# Nanobody design against Activator of HSP90 ATPase

Target, Activator of HSP90 ATPase from Alphaproteobacteria: MTARSVQHGTIRLERRYKAAPARVFAAWAEPKARAQWDVPGRWVIAEQSFDFREGGRELKRFGPSDDPRFVADTLYLDIVPDRRIVFSYSMTSRGEPVSVSLTTVALSADGKGTRLLLVEQVAFLDGKDNAASREEGLTSMLDKIGESVTA

Starting nanobody, numbered sequentially along the chain: QVQLVESGGGLVQPGGSLRLSCAASGFTLSEYAMTWVRQAPGKGPEWIAVIFKSGKTYRTDSTKGRFTISRDNAKNTLYLQMTSLKPEDTALYYCAKNDAGFFPNEVDYRGPGTQVTVSS

Co-folded model of the target and the binder:
């Protein structure tokens, strides 16, 4: 008797970083840089395949260190160096679907720094997650990018 | 151990109000993101509102601002204030403790729920 549901959301986040666009872009493009921000808060990446190119796929198992149960399965769709990254991804928890997203990241010059605009359109499945919680996690990761590029 | 017990549901006429309560035990409610979810007959679960550790709240647009989540930390209790109730609000309402309150978010534990029935 368990019915299924879908709730849609759109998340828009803006950040201004002191680092130039190329350095901010490198946070996505370089594996060592990615490790510094690519989970919210104090979560860990337990496994990651990394293929950052148009048509590339990335699988990331992550979560709390004692229970890294989430898997993000990402397809990179459009990459313009230093300017734009577009990707889709699905999220599962212990193999059960949580959400499916289309995400855009746009970088532009802001004086000597960078303006980043992230827009994520998401379908949340069966009440397992919501846009407010997704925004909190994305905010955490974008703030960690800022810290990593200003060191 | 962790328990969540909802109350305050019942039969109410359209336009009426209800305050749902969710008493928490076995953990400190204010240390987690807490949500309300409803499930109407024949439909899937629908997230309604969240309150984060900070006290910041968000709610689904589908209820058009009629429902407000809050908490009383001294009583370790979560609330959902419902106003201007409509027949489409008829559902089982349950509270949930979220795992970490971050992206992705997942329900860690839920209560058995309290039934809200809106009919003339």
């Amino acid at each position: 008797m368990t019915a299924r549901s879908v709730q849609h959301g759109t998340i828009r986040l803006e950040r201004r970083y002191k680092a130039a666009p190329a350095r901010v872009f490198a946070a996505w493009a370089e594996p060592k840089a990615r490790a510094q921000w690519d989970v919210p808060g104090r979560w860990v990446i337990a496994e990651q395949s990394f293929d950052f190119r148009e048509g590339g796929r990335e699988l990331k198992r992550f979560g709390p260190s004692d229970d890294p149960r989430f898997v993000a399965d990402t397809l990179y769709l459009d990459i313009v160096p230093d300017r734009r990254i577009v990707f889709s991804y699905s999220m599962t928890s212990r193999g059960e679907p949580v959400s499916v997203s289309l995400t855009t990241v746009a970088l532009s010059a802001d004086g000597k720094g960078t303006r980043l605009l992230l827009v994520e359109q998401v379908a949340f499945l069966d009440g397992k997650d919501n846009a407010a919680s997704r925004e909190e996690g994305l905010t955490s990761m974008l703030d960690k990018i800022g810290e990593s590029v200003t060191a | 151990q962790v328990q969540l017990v909802e109350s305050g549901g019942g039969l109410v006429q359209p336009g009426g109000s209800l305050r749902l309560s969710c008493a928490a035990s076995g953990f400190t409610l204010s240390e987690y993101a807490m949500t309300w979810v409803r499930q109407a007959p024949g439909k899937g679960p629908e997230w309604i509102a969240v309150i984060f550790k900070s006290g910041k709240t968000y709610r689904t647009d589908s209820t058009k601002g009629r429902f407000t989540i809050s908490r009383d930390n001294a009583k370790n209790t979560l609330y959902l204030q419902m106003t201007s109730l409509k027949p489409e609000d008829t559902a089982l309402y349950y509270c949930a403790k979220n795992d970490a309150g971050f992206f992705p978010n997942e329900v860690d534990y839920r209560g058995p729920g309290t039934q809200v029935t809106v009919s003339s």

All structures and effects on binding described here come from computational prediction, and none from laboratory measurement.

## CDR3 and the target helix

The first mutant, D99T+F103Y in the binder's CDR3, is predicted to strengthen binding and becomes the running best. The starting nanobody cannot be placed reliably on the target, so there are no earlier contacts to compare. Tyr103 lies against target Met91, Arg134 and Gly137 and hydrogen-bonds to target Tyr89, an arrangement suited to a ring bearing a hydroxyl. Thr99 only grazes target Arg69 and Phe70. Since the edits arrive together, neither can take the credit alone.

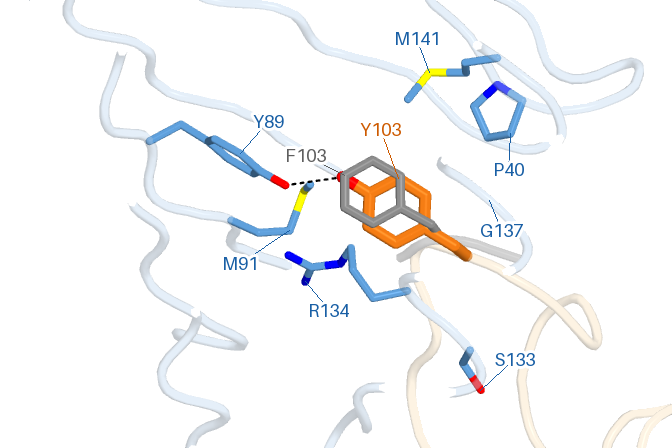
F103Y among target residues including Tyr89, Met91 and Arg134, with the old side chain gray, the new one orange and the target's residues blue. Throughout, dashed lines are the polar contacts of just the one model drawn; the text goes by what most predictions agree on, which may be fewer bonds.

Adding G101D, also in CDR3, is predicted to strengthen binding, and the edit is kept. Gly101 has no consistent partner, and Asp101 merely brushes target Glu136, so direct contacts do not explain the gain. Replacing the flexible glycine may help settle the loop's shape.

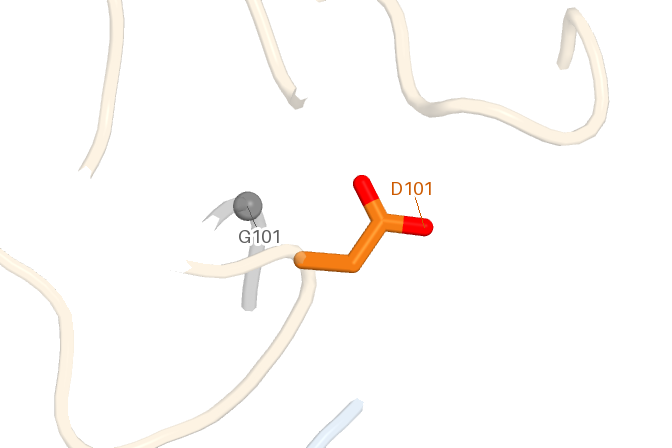
G101D, with no target residue near enough to be drawn.

The CDR3 edit N105F is predicted to weaken binding and is dropped. Asn105 rests against target Ser133 and hydrogen-bonds to it, whereas the phenyl ring, unable to make that bond, lies against target Asp129. Binder Tyr103 gains target Pro40 but loses its packing with Tyr89 and its backbone hydrogen bond to Ser133, and binder Pro104 leaves target Met91. The bulky ring appears to displace its neighbours.

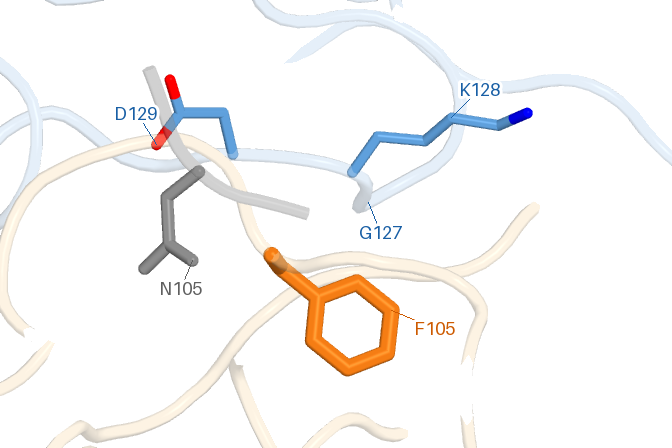
N105F beside target Gly127, Lys128 and Asp129, with the old binder laid onto the new pose.

## The CDR2 and CDR3 contact surfaces

With F52Y in CDR2, binding is predicted to weaken sharply, so Phe52 stays. Its ring covers Ala132, Ser133 and Glu136 on the target helix, while the tyrosine mutant has no dependable placement. The only addition is a hydroxyl, which suggests that the site lacks room or a polar partner at the ring's tip.

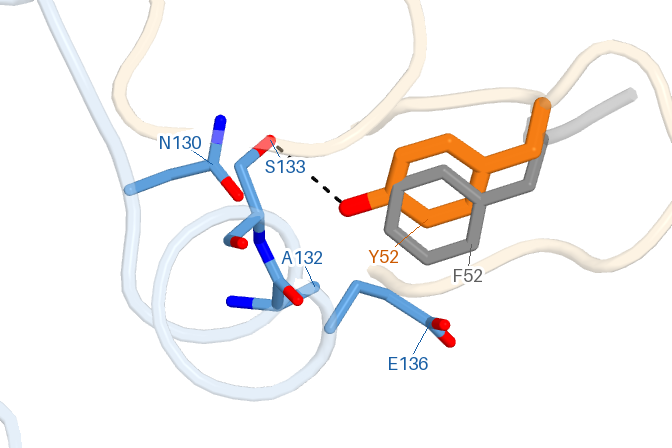
F52Y with target Asn130, Ala132, Ser133 and Glu136.

Y103L in CDR3 is predicted to weaken binding, leaving the running best unchanged. Leucine keeps the backbone hydrogen bond to target Ser133, still touches Arg134 and Gly137, and adds Leu138. It gives up target Met91, Met141 and Tyr89, including the hydrogen bond to the last of these. Binder Val107 also loses its backbone bond to target Lys128. The shorter side chain seems to reach the helix without spanning across to the strand.

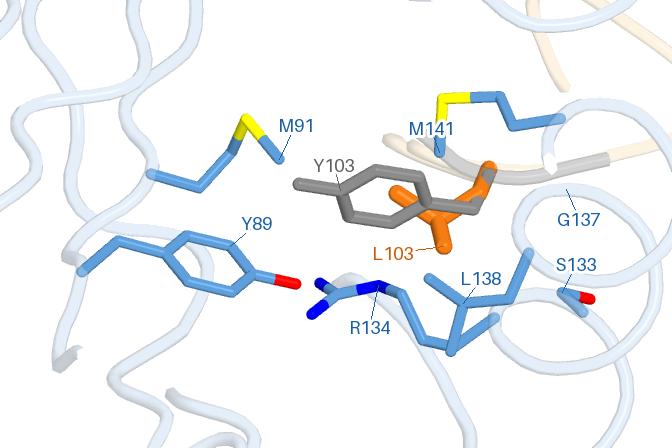
Y103L among target residues including Tyr89, Met91, Leu138 and Met141.

A large predicted weakening follows T35A+E106Y, in CDR1 and CDR3 respectively, and neither edit is kept. In the running best, Thr35 hardly reaches target Asn130, but Glu106 forms a salt bridge with target Arg69, hydrogen-bonds to Ser93 and lies against Phe70 and Ser93. The mutant cannot be positioned with confidence. Losing the charge pair is a plausible cause, although an effect of T35A cannot be excluded.

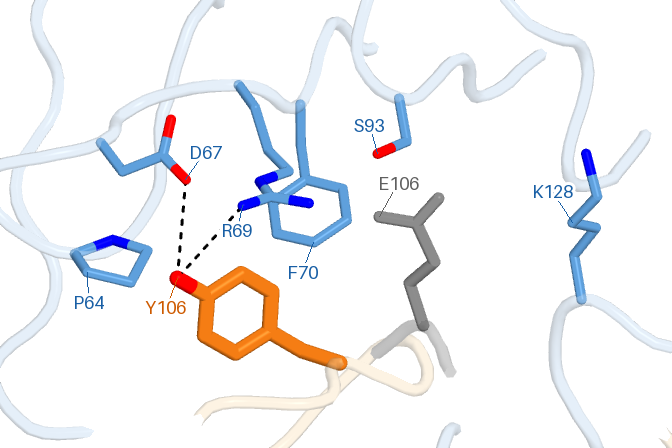
E106Y with nearby target residues including Arg69, Phe70 and Ser93.

The mutant F52Y+N105E changes CDR2 and CDR3 together and is predicted to weaken binding greatly, so it is discarded. Phe52 and Asn105 both meet the target helix at Ser133, and with both replaced no reliable complex emerges. F52Y alone is already highly damaging in the model, so this says little about glutamate at position 105.

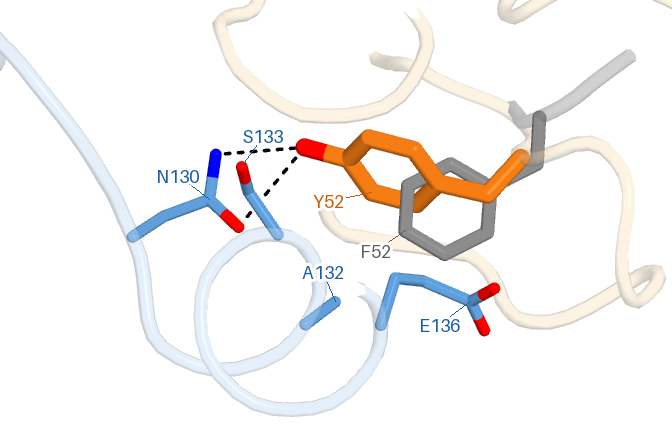
The F52Y edit of this pair, beside target Asn130, Ala132, Ser133 and Glu136.

D101L in CDR3 is predicted to weaken binding severely, and Asp101 is retained. Either side chain only skims target Glu136. The differences lie elsewhere: binder Lys56 and Asp108 lose their salt bridges to target Glu136 and Arg69 respectively, and binder Val107 loses its backbone bond to target Lys128. Position 101 may therefore influence how the wider binding surface sits.

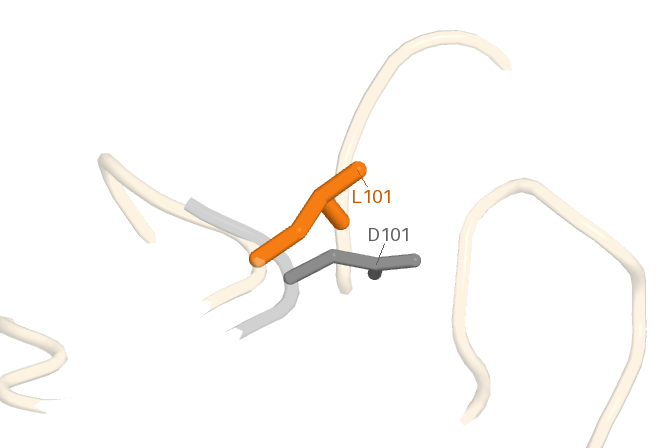
D101L, with no target residue within drawing distance.

Combining F52M+Y103P, in CDR2 and CDR3, is predicted to weaken binding, and the pair is set aside. Met52 keeps target Ala132 and Glu136 but loses Ser133. Pro103 touches only Ser133, Glu136 and Gly137 on the target helix, and, having neither a hydroxyl nor a backbone NH, retains none of the tyrosine's hydrogen bonding. The salt bridge from binder Lys56 to target Glu136 and the hydrogen bond from binder Asn105 to target Ser133 also disappear. Either edit could contribute.

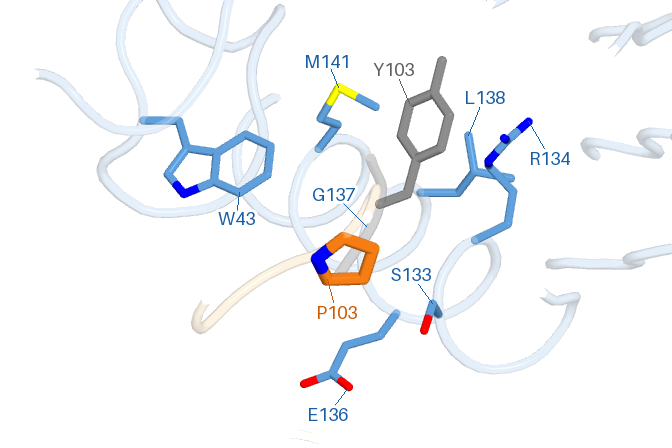
Y103P among target residues including Ser133, Glu136 and Gly137.

## CDR3 and the target loops at Asp129 and Arg69

N105G is predicted to strengthen binding and joins the running best. The asparagine's hydrogen bond to target Ser133 gives way to one from the glycine backbone to target Asp129. The gain comes even though binder Glu46 no longer lies against target Gln7, nor binder Tyr103 against target Tyr89. Together with N105F, this suggests that small size and backbone freedom matter more here than side-chain contact.

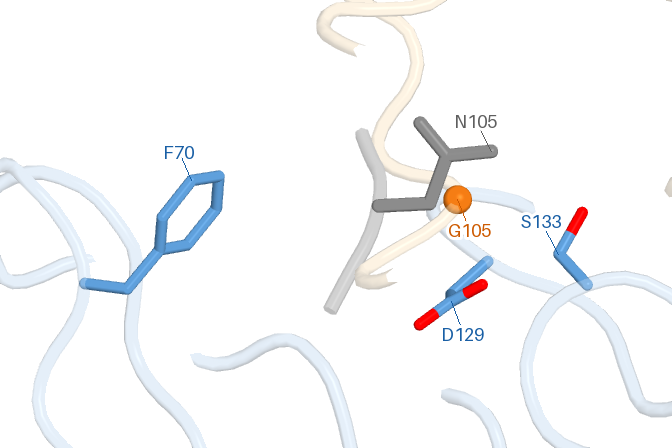
N105G with target Phe70, Asp129 and Ser133.

T99D restores the starting residue and is predicted to strengthen binding, so it is carried forward. Thr99 leans on target Phe70, whereas Asp99 forms a salt bridge with target Arg69, probably a better use of a position beside a positive charge. Nearby, binder Asp101 gains a backbone hydrogen bond to target Ser133 while approaching the like-charged Glu136, and binder Phe102 reaches target Gly41. Binder Tyr103 leaves target Gly137, and binder Pro104 leaves target Trp43 and Phe62. The reversal hints that F103Y drove the first mutant's gain, though the surrounding loop has since changed.

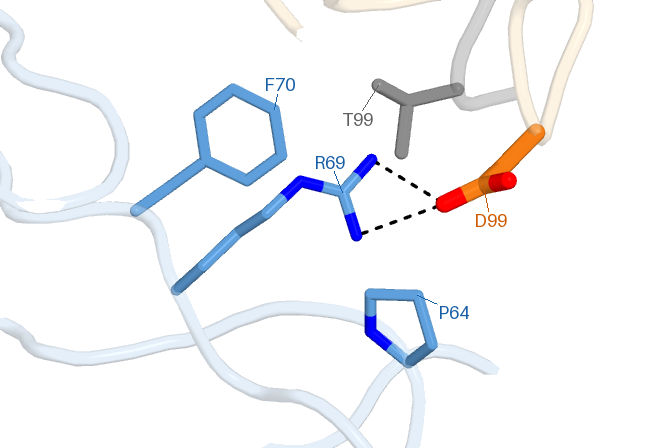
T99D with target Pro64, Arg69 and Phe70.

## The CDR3 tip, between the helix and target Trp43

For P104W, the prediction is weakened binding, and proline stays. Pro104 sits against target Asp129 and Ser133. Tryptophan instead enters a largely hydrophobic target pocket formed by Pro40, Trp43, Phe70, Met91, Arg134, Gly137, Leu138 and Met141. Binder Tyr103, which occupies much of that pocket in the running best, now touches target Gly41 and Glu136, and binder Asp101 loses its backbone bond to target Ser133. The two rings may compete for one site, so that broad new contact comes at the cost of the loop's fit.

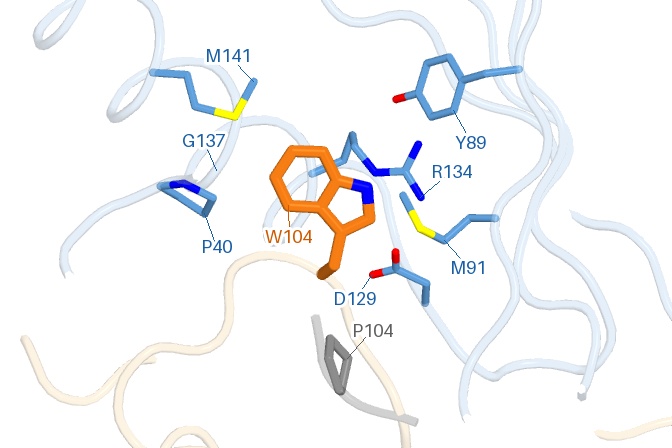
P104W near target residues including Pro40, Met91 and Met141, with the old binder laid onto the new pose.

The charge reversal D101K is predicted to weaken binding greatly and is not kept. Lysine might seem a natural partner for target Glu136, yet it makes only glancing contact with that residue and Ser133, and the backbone hydrogen bond to Ser133 is lost. Binder Phe102 also separates from target Gly41 and Trp43, and framework Pro45 loses its backbone bond to target Gly127. Any relief of charge repulsion appears outweighed by these shifts.

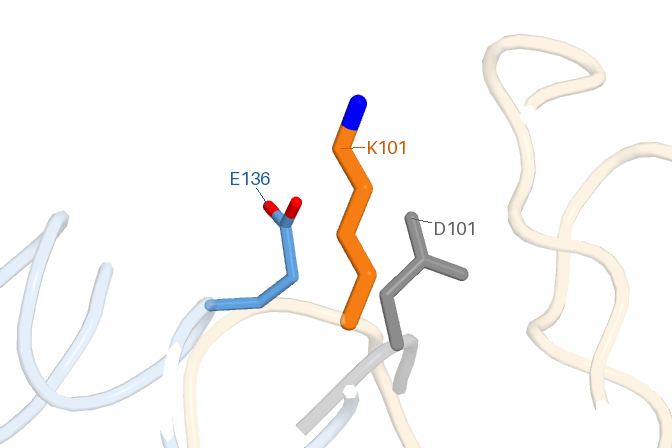
D101K beside target Glu136.

Binding is predicted to weaken steeply with D101T, so the running best stands. Threonine makes no lasting target contact, forfeiting the backbone bond to Ser133. Binder Tyr103 loses target Phe70, and binder Pro104 loses target Asp129. Aspartate outperforms glycine, leucine, lysine and threonine here, perhaps because it supports a particular loop conformation.

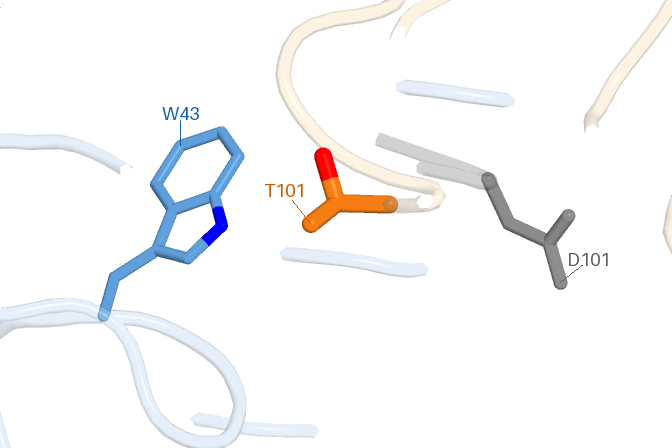
D101T and target Trp43, with the old binder laid onto the new pose.

Y103L, now made in the loop carrying Asp99 and Gly105, is predicted to weaken binding by a wide margin and is dropped. Tyr103 nestles among target Pro40, Trp43, Phe62, Phe70, Met91 and Arg134, of which leucine keeps only Trp43 and Phe70. Binder Lys56 gains a salt bridge to target Glu136, but binder Asp101 loses its backbone bond to target Ser133. In both backgrounds, leucine seems too small to replace the aromatic ring.

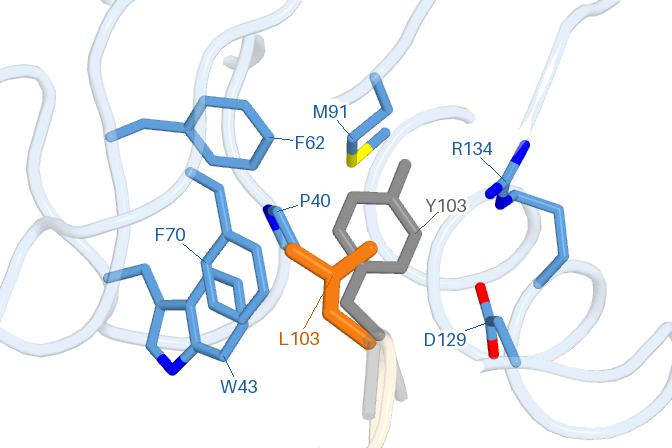
Y103L among target residues including Trp43, Phe62, Phe70 and Met91.

At the neighbouring position, P104L is predicted to weaken binding sharply, and Pro104 remains. Leucine holds on to target Ser133 but loses Asp129, and the backbone bond from binder Asp101 to target Ser133 breaks. Tryptophan at 104 costs the same bond, suggesting that proline's constrained backbone helps hold this turn against the helix.

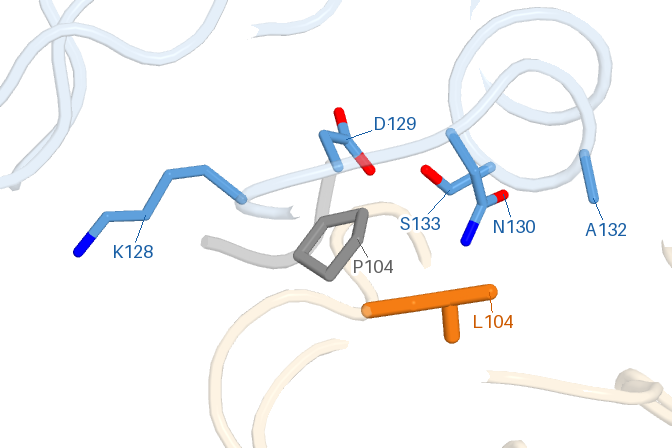
P104L with target residues including Asp129, Ala132 and Ser133.

## The whole interface

The best design overall carries G101D+F103Y+N105G, with position 99 back at its original aspartate. It has a confidently modelled interface and is predicted to bind far more strongly than the starting nanobody.

Best design: QVQLVESGGGLVQPGGSLRLSCAASGFTLSEYAMTWVRQAPGKGPEWIAVIFKSGKTYRTDSTKGRFTISRDNAKNTLYLQMTSLKPEDTALYYCAKNDADFYPGEVDYRGPGTQVTVSS

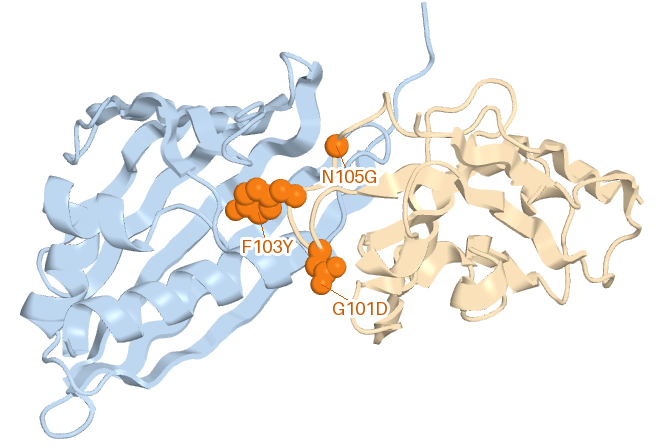
The whole final complex, with the target pale blue, the binder pale orange and the side chains that differ from the start as orange spheres.

The predictions favor an aromatic CDR3 tip, with binder Tyr103 filling the pocket around target Trp43, Phe62, Phe70 and Met91, and binder Phe102 bridging the target's Pro40 loop and the helix. Around it they prefer residues that probably shape the loop: aspartate at 101, proline at 104 and glycine at 105, whose backbone bonds to that of target Lys128 in the final model. Acidic side chains suit 99 and 106, since both pair with target Arg69 and Glu106 also reaches target Arg94.

Outside CDR3, the predictions favor phenylalanine at binder position 52 against the helix, with binder Tyr58 alongside at target Ala132. Framework Pro45, Glu46 and Trp47 meet the target around Ser5, Gln7, Gly127 and Neighbouring Asn130, though no mutant tests these positions or Tyr58. The models argue against a hydroxyl on the ring at 52, a non-aromatic residue at 103, large side chains at 104 or 105, and replacing Asp101, even when its closeness to target Glu136 makes a change look attractive.